The target was S-adenosylmethionine decarboxylase.

Target sequence: MFLKDTFGIKAGTLSPDTEQTTFHIYYKETQPMSALALKRQEAFEPVASSPKAFETQQVWGIASAIDIYNCNPDTIRDADAIRRFVVELCDLIEMRRFGETQVVHFGEDERVAGYSMVQLIETSLISGHFANLTNAVYLDVFSCKAYDPETVRRFAQNYFGGTHSAINVTMRH

Starting nanobody binder, numbered sequentially and not by an antibody scheme: QLQLVESGGGLVQAGGSMRLSCAASRNIDDDIMGWHRQAPGKQRELVAKIFFRYRKYADSVKGRFTISRDNTKNTVYLQMNSLKVEDTAVYYCAAYDPGIERLYWGQGTQVTVSS

Modelled complex:
Amino acid sequence: MFLKDTFGIKAGTLSPDTEQTTFHIYYKETQPMSALALKRQEAFEPVASSPKAFETQQVWGIASAIDIYNCNPDTIRDADAIRRFVVELCDLIEMRRFGETQVVHFGEDERVAGYSMVQLIETSLISGHFANLTNAVYLDVFSCKAYDPETVRRFAQNYFGGTHSAINVTMRH
Amino acid sequence: QLQLVESGGGLVQAGGSMRLSCAASRNIDDDIMGWHRQAPGKQRELVAKIFFRYRKYADSVKGRFTISRDNTKNTVYLQMNSLKVEDTAVYYCAAYDPGIERLYWGQGTQVTVSS
Repeated sequence: MFLKDTFGIKAGTLSPDTEQTTFHIYYKETQPMSALALKRQEAFEPVASSPKAFETQQVWGIASAIDIYNCNPDTIRDADAIRRFVVELCDLIEMRRFGETQVVHFGEDERVAGYSMVQLIETSLISGHFANLTNAVYLDVFSCKAYDPETVRRFAQNYFGGTHSAINVTMRH
Repeated sequence: QLQLVESGGGLVQAGGSMRLSCAASRNIDDDIMGWHRQAPGKQRELVAKIFFRYRKYADSVKGRFTISRDNTKNTVYLQMNSLKVEDTAVYYCAAYDPGIERLYWGQGTQVTVSS
């Protein structure tokens, strides 16, 4: 049974009823610009990709890294809201979830505190980190089944209430 | 805070075509927009939905119905071709705002397909 369908399935059943990998990010921000970093930056320039473009390039899969800034602090700290996001995203882009969404809060060091999320899907996985200090959301959506990365960015930014976002799309070969 | 007004319904012969419109009272670019229908004595069912570059259709209407949008008019359309008597229903426009998890409905427009 679906937890939620945005239209037409049992949404009103009676109750509503009713929120960083600082190590890698930190080193990236402090490292001098290397030839490898330059190549990655140039190779990963944000590009909105459509399912048709994906299909014509004959790649194994698409990986999207999405950074969302100034998010709603209540939503990113609500584990149930994060689980609902995964359900709604997978319904939108037609990815079949495998198993429960794992949402775990790591909280002892406030510099890095926040939820981490992992969801296996039959065509690969979705993961994210929800940073409390900055109210930022860092999502990774990796799938060998075609999907539109710009659609994912728009949906996620709206869901978490971000004021702006960035996306980097990598074709996996 | 969102009003949805459907128009374009009426009587049409089987095999005919009809276009429904749904005007929204605000920008709907980031809402999941859709059409649902309810035939007499039946549950309301999804007909089609659209979000940005994604569209989904009920199996019963695939190939006959097309959902589209005009962002400059905050309007969503349902083009219905090859209509069947079974398509007779009240058609409702719906909008889902994922940012506040809220679902809005229009008042509906009657579509009657005569044999």

Every structure and every effect on binding described here was computed, not measured.

The first mutant combined F52D, Y54A and R55I in the binder's CDR2 and was predicted to be beneficial. Phe52 had rested against target Glu150, Thr151 and Arg154; Asp52 formed a hydrogen bond with Thr151 and a salt bridge with Arg154, although it lay near the target's acidic Asp148. Ala54 gave up the tyrosine's packing and its hydrogen bond to the Asp148 backbone, meeting target Leu92 instead, while Ile55 only grazed target Glu94. No single substitution could be credited, and all three entered the working design.

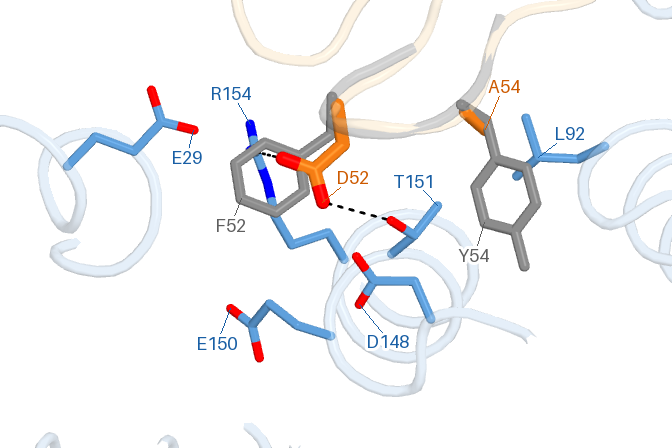
F52D and Y54A near target Leu92, Asp148, Thr151 and Arg154, with old side chains in gray, new ones in orange and target residues in blue. These views use one predicted model apiece and draw its polar contacts as dashes; only those that persist from model to model count as bonds in the text.

D52P scored far below the working design. Proline removed the carboxylate that had engaged target Thr151 and Arg154, and no reliable binding geometry emerged. Because proline also restricts the backbone, it may have distorted CDR2 as well.

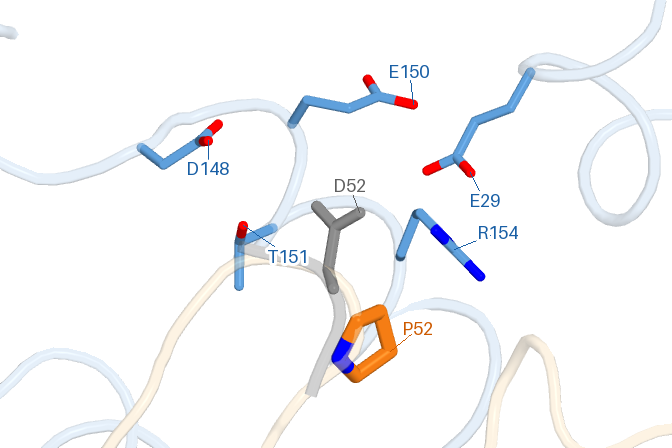
D52P beside target Asp148, Glu150, Thr151 and Arg154.

Pairing K56L in CDR2 with A94L in CDR3 was predicted to be strongly deleterious. Lys56 had made a salt bridge with target Asp91, and Ala94 had touched target Phe7. The mutant could not be placed with confidence, so a lost charge pair and crowding by the larger Leu94 both remained possible causes.

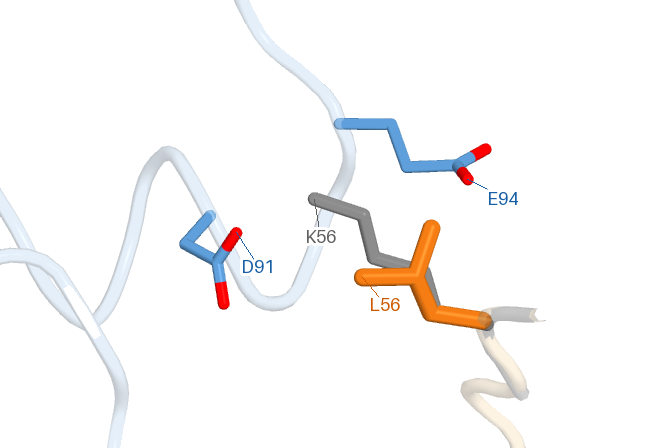
K56L with target Asp91 and Glu94.

With R53Y in CDR2 and E101D in CDR3, the binder scored far below the working design. Arg53 had paired with target Asp148, while Glu101 had formed a salt bridge with target Arg84 and a hydrogen bond with target Tyr159. Tyrosine lacks arginine's charge, and aspartate has a shorter reach than glutamate, but the modelled complex was too uncertain to show which mattered.

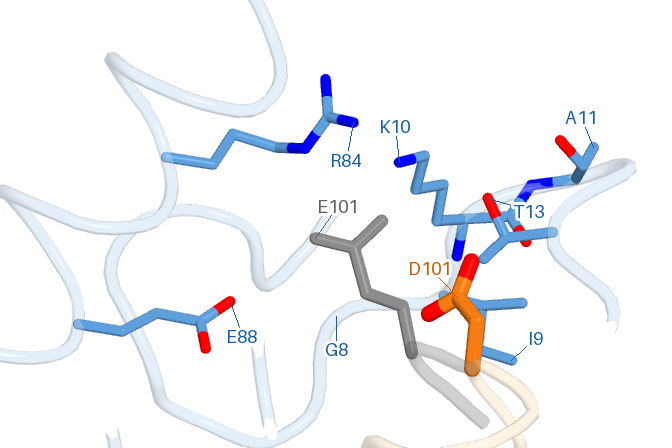
E101D near target Arg84 and Glu88.

E101R alone was predicted to be beneficial and was carried into the working design. The glutamate had paired with target Arg84 but had also sat close to the target's negative Glu88. Arginine lay against target Arg84 and Tyr159, despite sharing a charge with the former. The binder shifted, so that its Tyr96 gained a hydrogen bond to Arg84 and its Pro98 reached Tyr159. These gains, with relief of the repulsion from Glu88, plausibly outweighed the lost salt bridge and hydrogen bond.

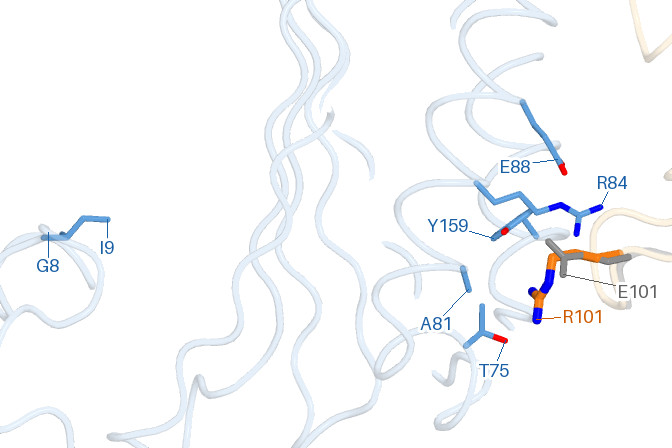
E101R among target Arg84, Glu88 and Tyr159.

A mutant carrying A54Y in CDR2 and Y96L in CDR3 scored below the new working design. The restored Tyr54 contacted target Leu92, Ile93, Asp148 and Thr151 and regained its backbone hydrogen bond. Leu96, however, could not keep the tyrosine's hydrogen bonds to target Arg84 and Glu88, and met target Leu3 and Phe7 instead. The binder moved, adding contacts around Phe7 while losing packing on target Arg154 and Phe155. The new contacts apparently did not compensate for those lost on the helices.

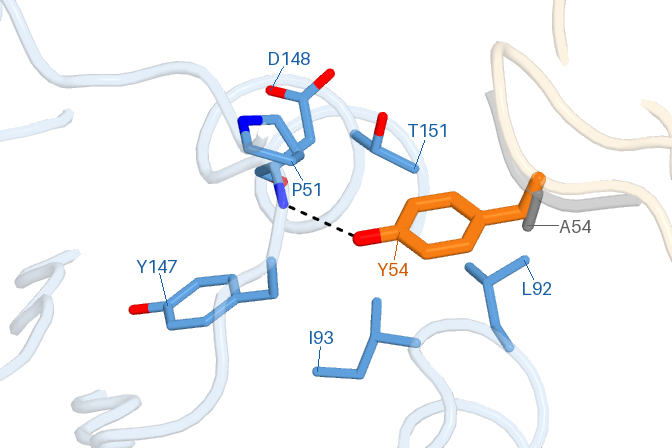
A54Y beside target Leu92, Ile93, Asp148 and Thr151.

The combination of F51V and K56V in CDR2 with P98A in CDR3 was predicted to be highly deleterious. Phe51 had covered target Leu92, Thr151, Arg154 and Phe155, and Pro98 had lain against target Phe155, Asn158 and Tyr159. Both side chains became smaller, and the charge that paired Lys56 with target Asp91 disappeared. Any of these losses could have accounted for the lack of a dependable model of the complex.

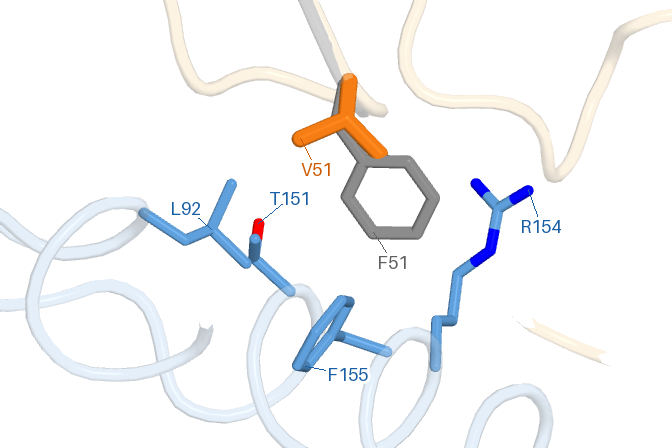
F51V facing target Leu92, Thr151, Arg154 and Phe155.

D29W in CDR1, together with G99T and R101L in CDR3, scored far below the working design. Asp29 had made a backbone hydrogen bond with target Arg154, Gly99 had skimmed target Asn158 and Tyr159, and Arg101 had leaned on target Arg84 and Tyr159. The mutant's position was unresolved. Added bulk, reduced loop flexibility or the loss of arginine's reach might each have contributed.

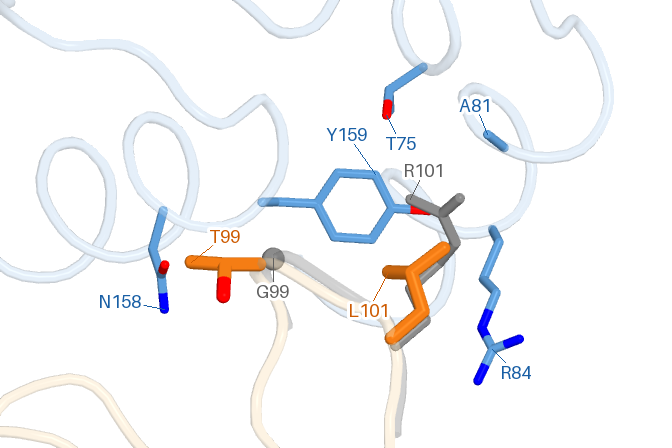
R101L and G99T near target Arg84, Asn158 and Tyr159.

Three aromatic substitutions, D52F, A54Y and R101Y, were together predicted to be strongly deleterious. They removed the salt bridge from Asp52 to target Arg154 and replaced the side chains that met target Leu92 and Arg84, and no trustworthy complex resulted. Phe52 and Tyr54 had coexisted in the starting binder, so the difficulty may have involved Tyr101 or the changed setting of that pair.

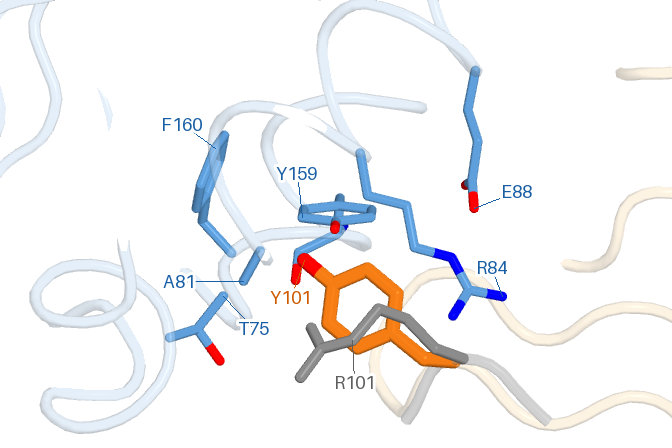
R101Y with target Arg84, Glu88 and Tyr159.

The single substitution F51N scored far below the working design. A small polar amide replaced the ring that had spanned target Leu92, Thr151, Arg154 and Phe155, and the binder no longer settled into a credible orientation. This mutant isolated position 51, and it suggested that covering this largely nonpolar patch was central to the predicted binding.

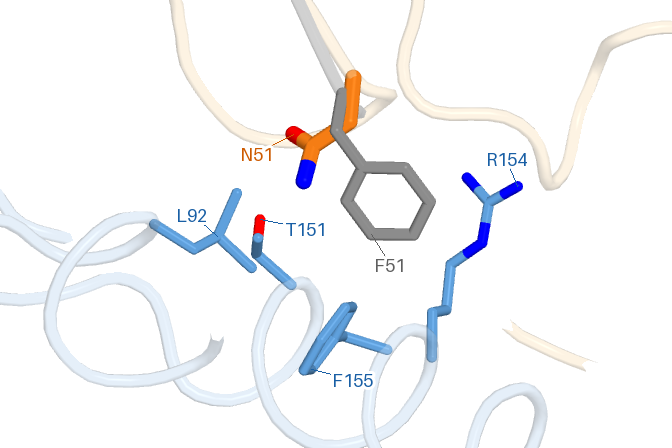
F51N facing target Leu92, Thr151, Arg154 and Phe155.

When D52F and R101Y were joined by Y96W, the predicted effect was deleterious. Phe52 exchanged the aspartate's polar bonds for packing along target Glu150, Thr151 and Arg154. Trp96 touched target Glu88 and Phe155 but lacked the tyrosine's hydrogen bonds, and Tyr101 kept contact with target Arg84 but not Tyr159. The binder also shifted, and its Asp29 lost the backbone hydrogen bond to Arg154. As with Leu96, the result was consistent with a role for the Tyr96 hydroxyl, without isolating it.

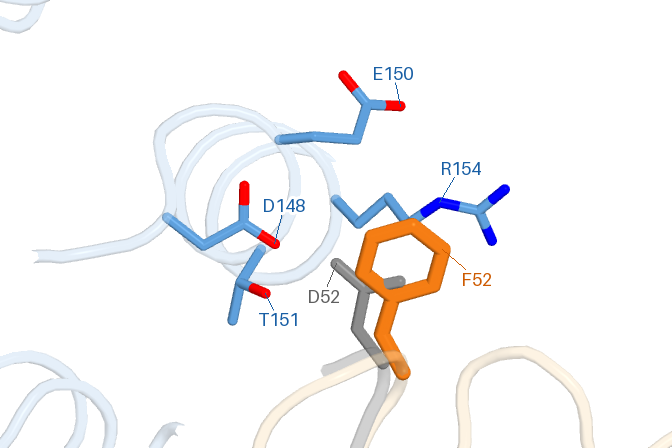
D52F beside target Asp148, Glu150, Thr151 and Arg154.

D52F paired with L103E in CDR3 scored above the working design and replaced it. Phe52 again lay along target Glu150, Thr151 and Arg154, giving up a salt bridge but removing a negative charge near target Asp148. Neither leucine nor glutamate at binder position 103 made a lasting contact. Elsewhere, binder Asp29 lost its hydrogen bond to Arg154, and binder Ile32 left target Phe155. Broader packing and less repulsion at position 52 may have helped, but an indirect contribution from Glu103 could not be excluded.

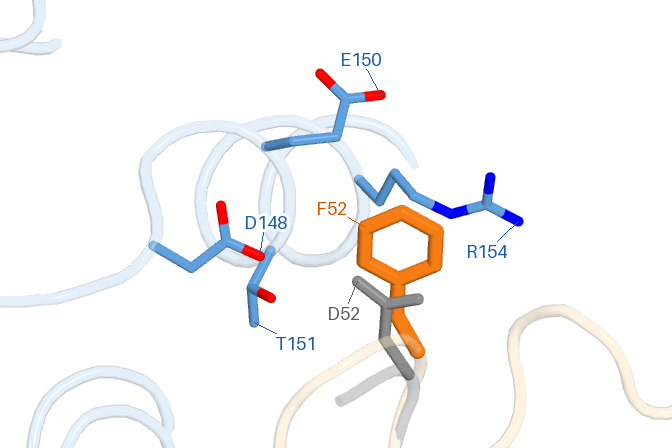
D52F with target Glu150, Thr151 and Arg154 and nearby Asp148.

On this background, D30K in CDR1 with F52A and R53W in CDR2 was predicted to be severely deleterious. Asp30 and Arg53 had formed salt bridges with target Arg154 and Asp148, respectively. The mutant reversed the first charge, removed the second and cut away the Phe52 ring. No convincing complex was found, probably because several neighbouring interactions were removed at once.

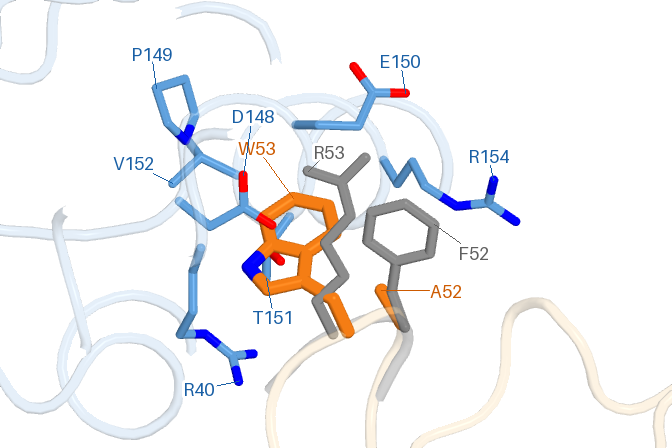
R53W and F52A near target Asp148, Glu150, Thr151 and Arg154.

The mutant with D29N in CDR1 and P98E in CDR3 scored far below the working design. Asp29 had only brushed target Arg154, and Asn29 made no persistent contact. Glu98 kept contact with target Phe155 and Tyr159 and gained a salt bridge to target Arg84, but it approached the like charge of target Glu88. As the binder moved, its Tyr96 lost both packing and hydrogen bonding with Glu88, and its Phe51 parted from target Thr151. The new salt bridge seemed to come at the expense of the surrounding fit.

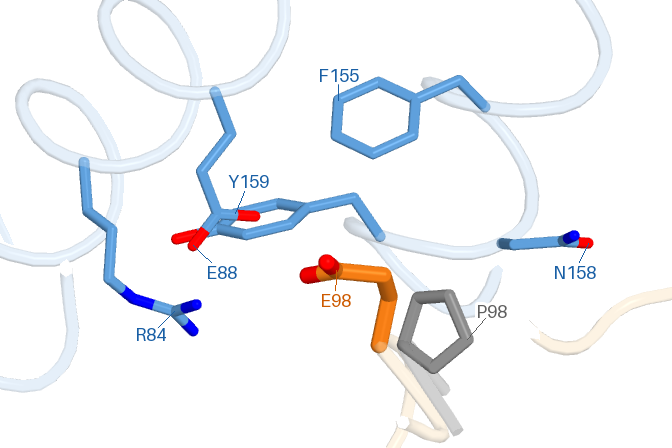
P98E among target Arg84, Glu88, Phe155 and Tyr159.

F52W, A54W and Y96A together were predicted to be strongly deleterious. Tryptophans replaced Phe52, which had fitted against target Glu150, Thr151 and Arg154, and Ala54, which had lightly touched target Leu92 and Thr151. Ala96 had no hydroxyl to offer target Arg84 and Glu88. Without a reliable structure, crowding in CDR2 could not be distinguished from lost hydrogen bonds in CDR3.

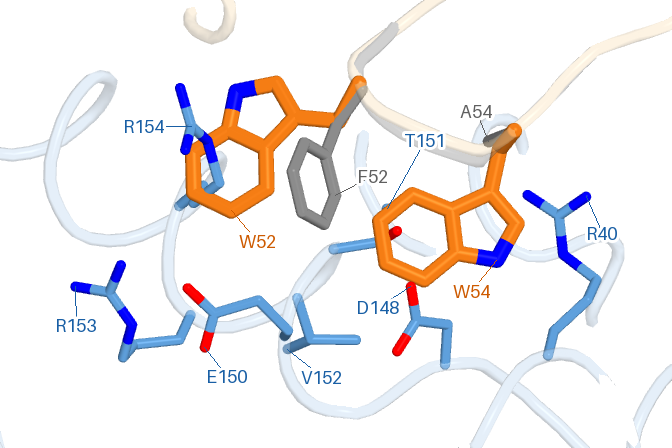
F52W and A54W near target Asp148, Glu150, Thr151 and Arg154.

The best design overall was therefore the one produced by D52F and L103E. With Phe52 restored, it differed from the starting binder by Y54A, R55I, E101R and L103E. It scored far above the start, and its interface was predicted with confidence.

Final sequence: QLQLVESGGGLVQAGGSMRLSCAASRNIDDDIMGWHRQAPGKQRELVAKIFFRAIKYADSVKGRFTISRDNTKNTVYLQMNSLKVEDTAVYYCAAYDPGIRREYWGQGTQVTVSS

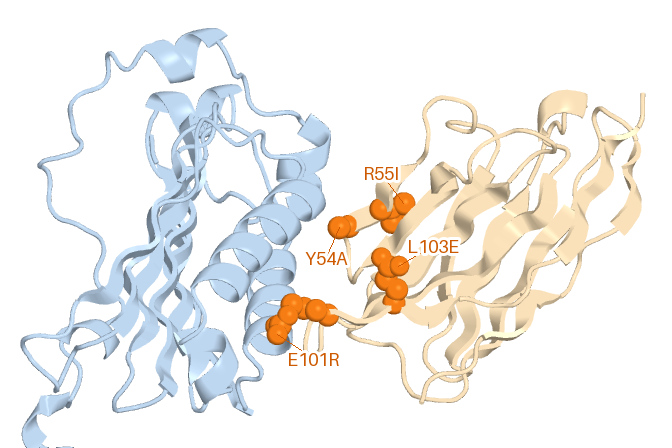
The final complex, with the target in pale blue, the binder in pale orange and side chains that differ from the start as orange spheres.

Against this target, the predictions favored a nonpolar centre bordered by polar contacts. The clearest preference was for a large hydrophobic ring at binder position 51, over target Leu92, Thr151, Arg154 and Phe155. Binder Phe52 extended that surface, although aspartate was also accommodated there, and binder Pro98 fitted against target Phe155, Asn158 and Tyr159. Tyrosine at position 96 supplied hydrogen bonds to target Arg84 and Glu88, and arginine was preferred to glutamate at position 101. Around these, binder Asp30, Lys49 and Arg53 paired with target Arg154, Asp91 and Asp148, respectively, although none of those pairs was tested alone.

The predictions disfavored a small polar residue at binder position 51 and proline at 52. With less certainty, because the substitutions came in combinations, they also argued against enlarging Ala54, replacing Lys56 or Tyr96, placing an acid at 98, and removing or reversing the charges at 30 and 53.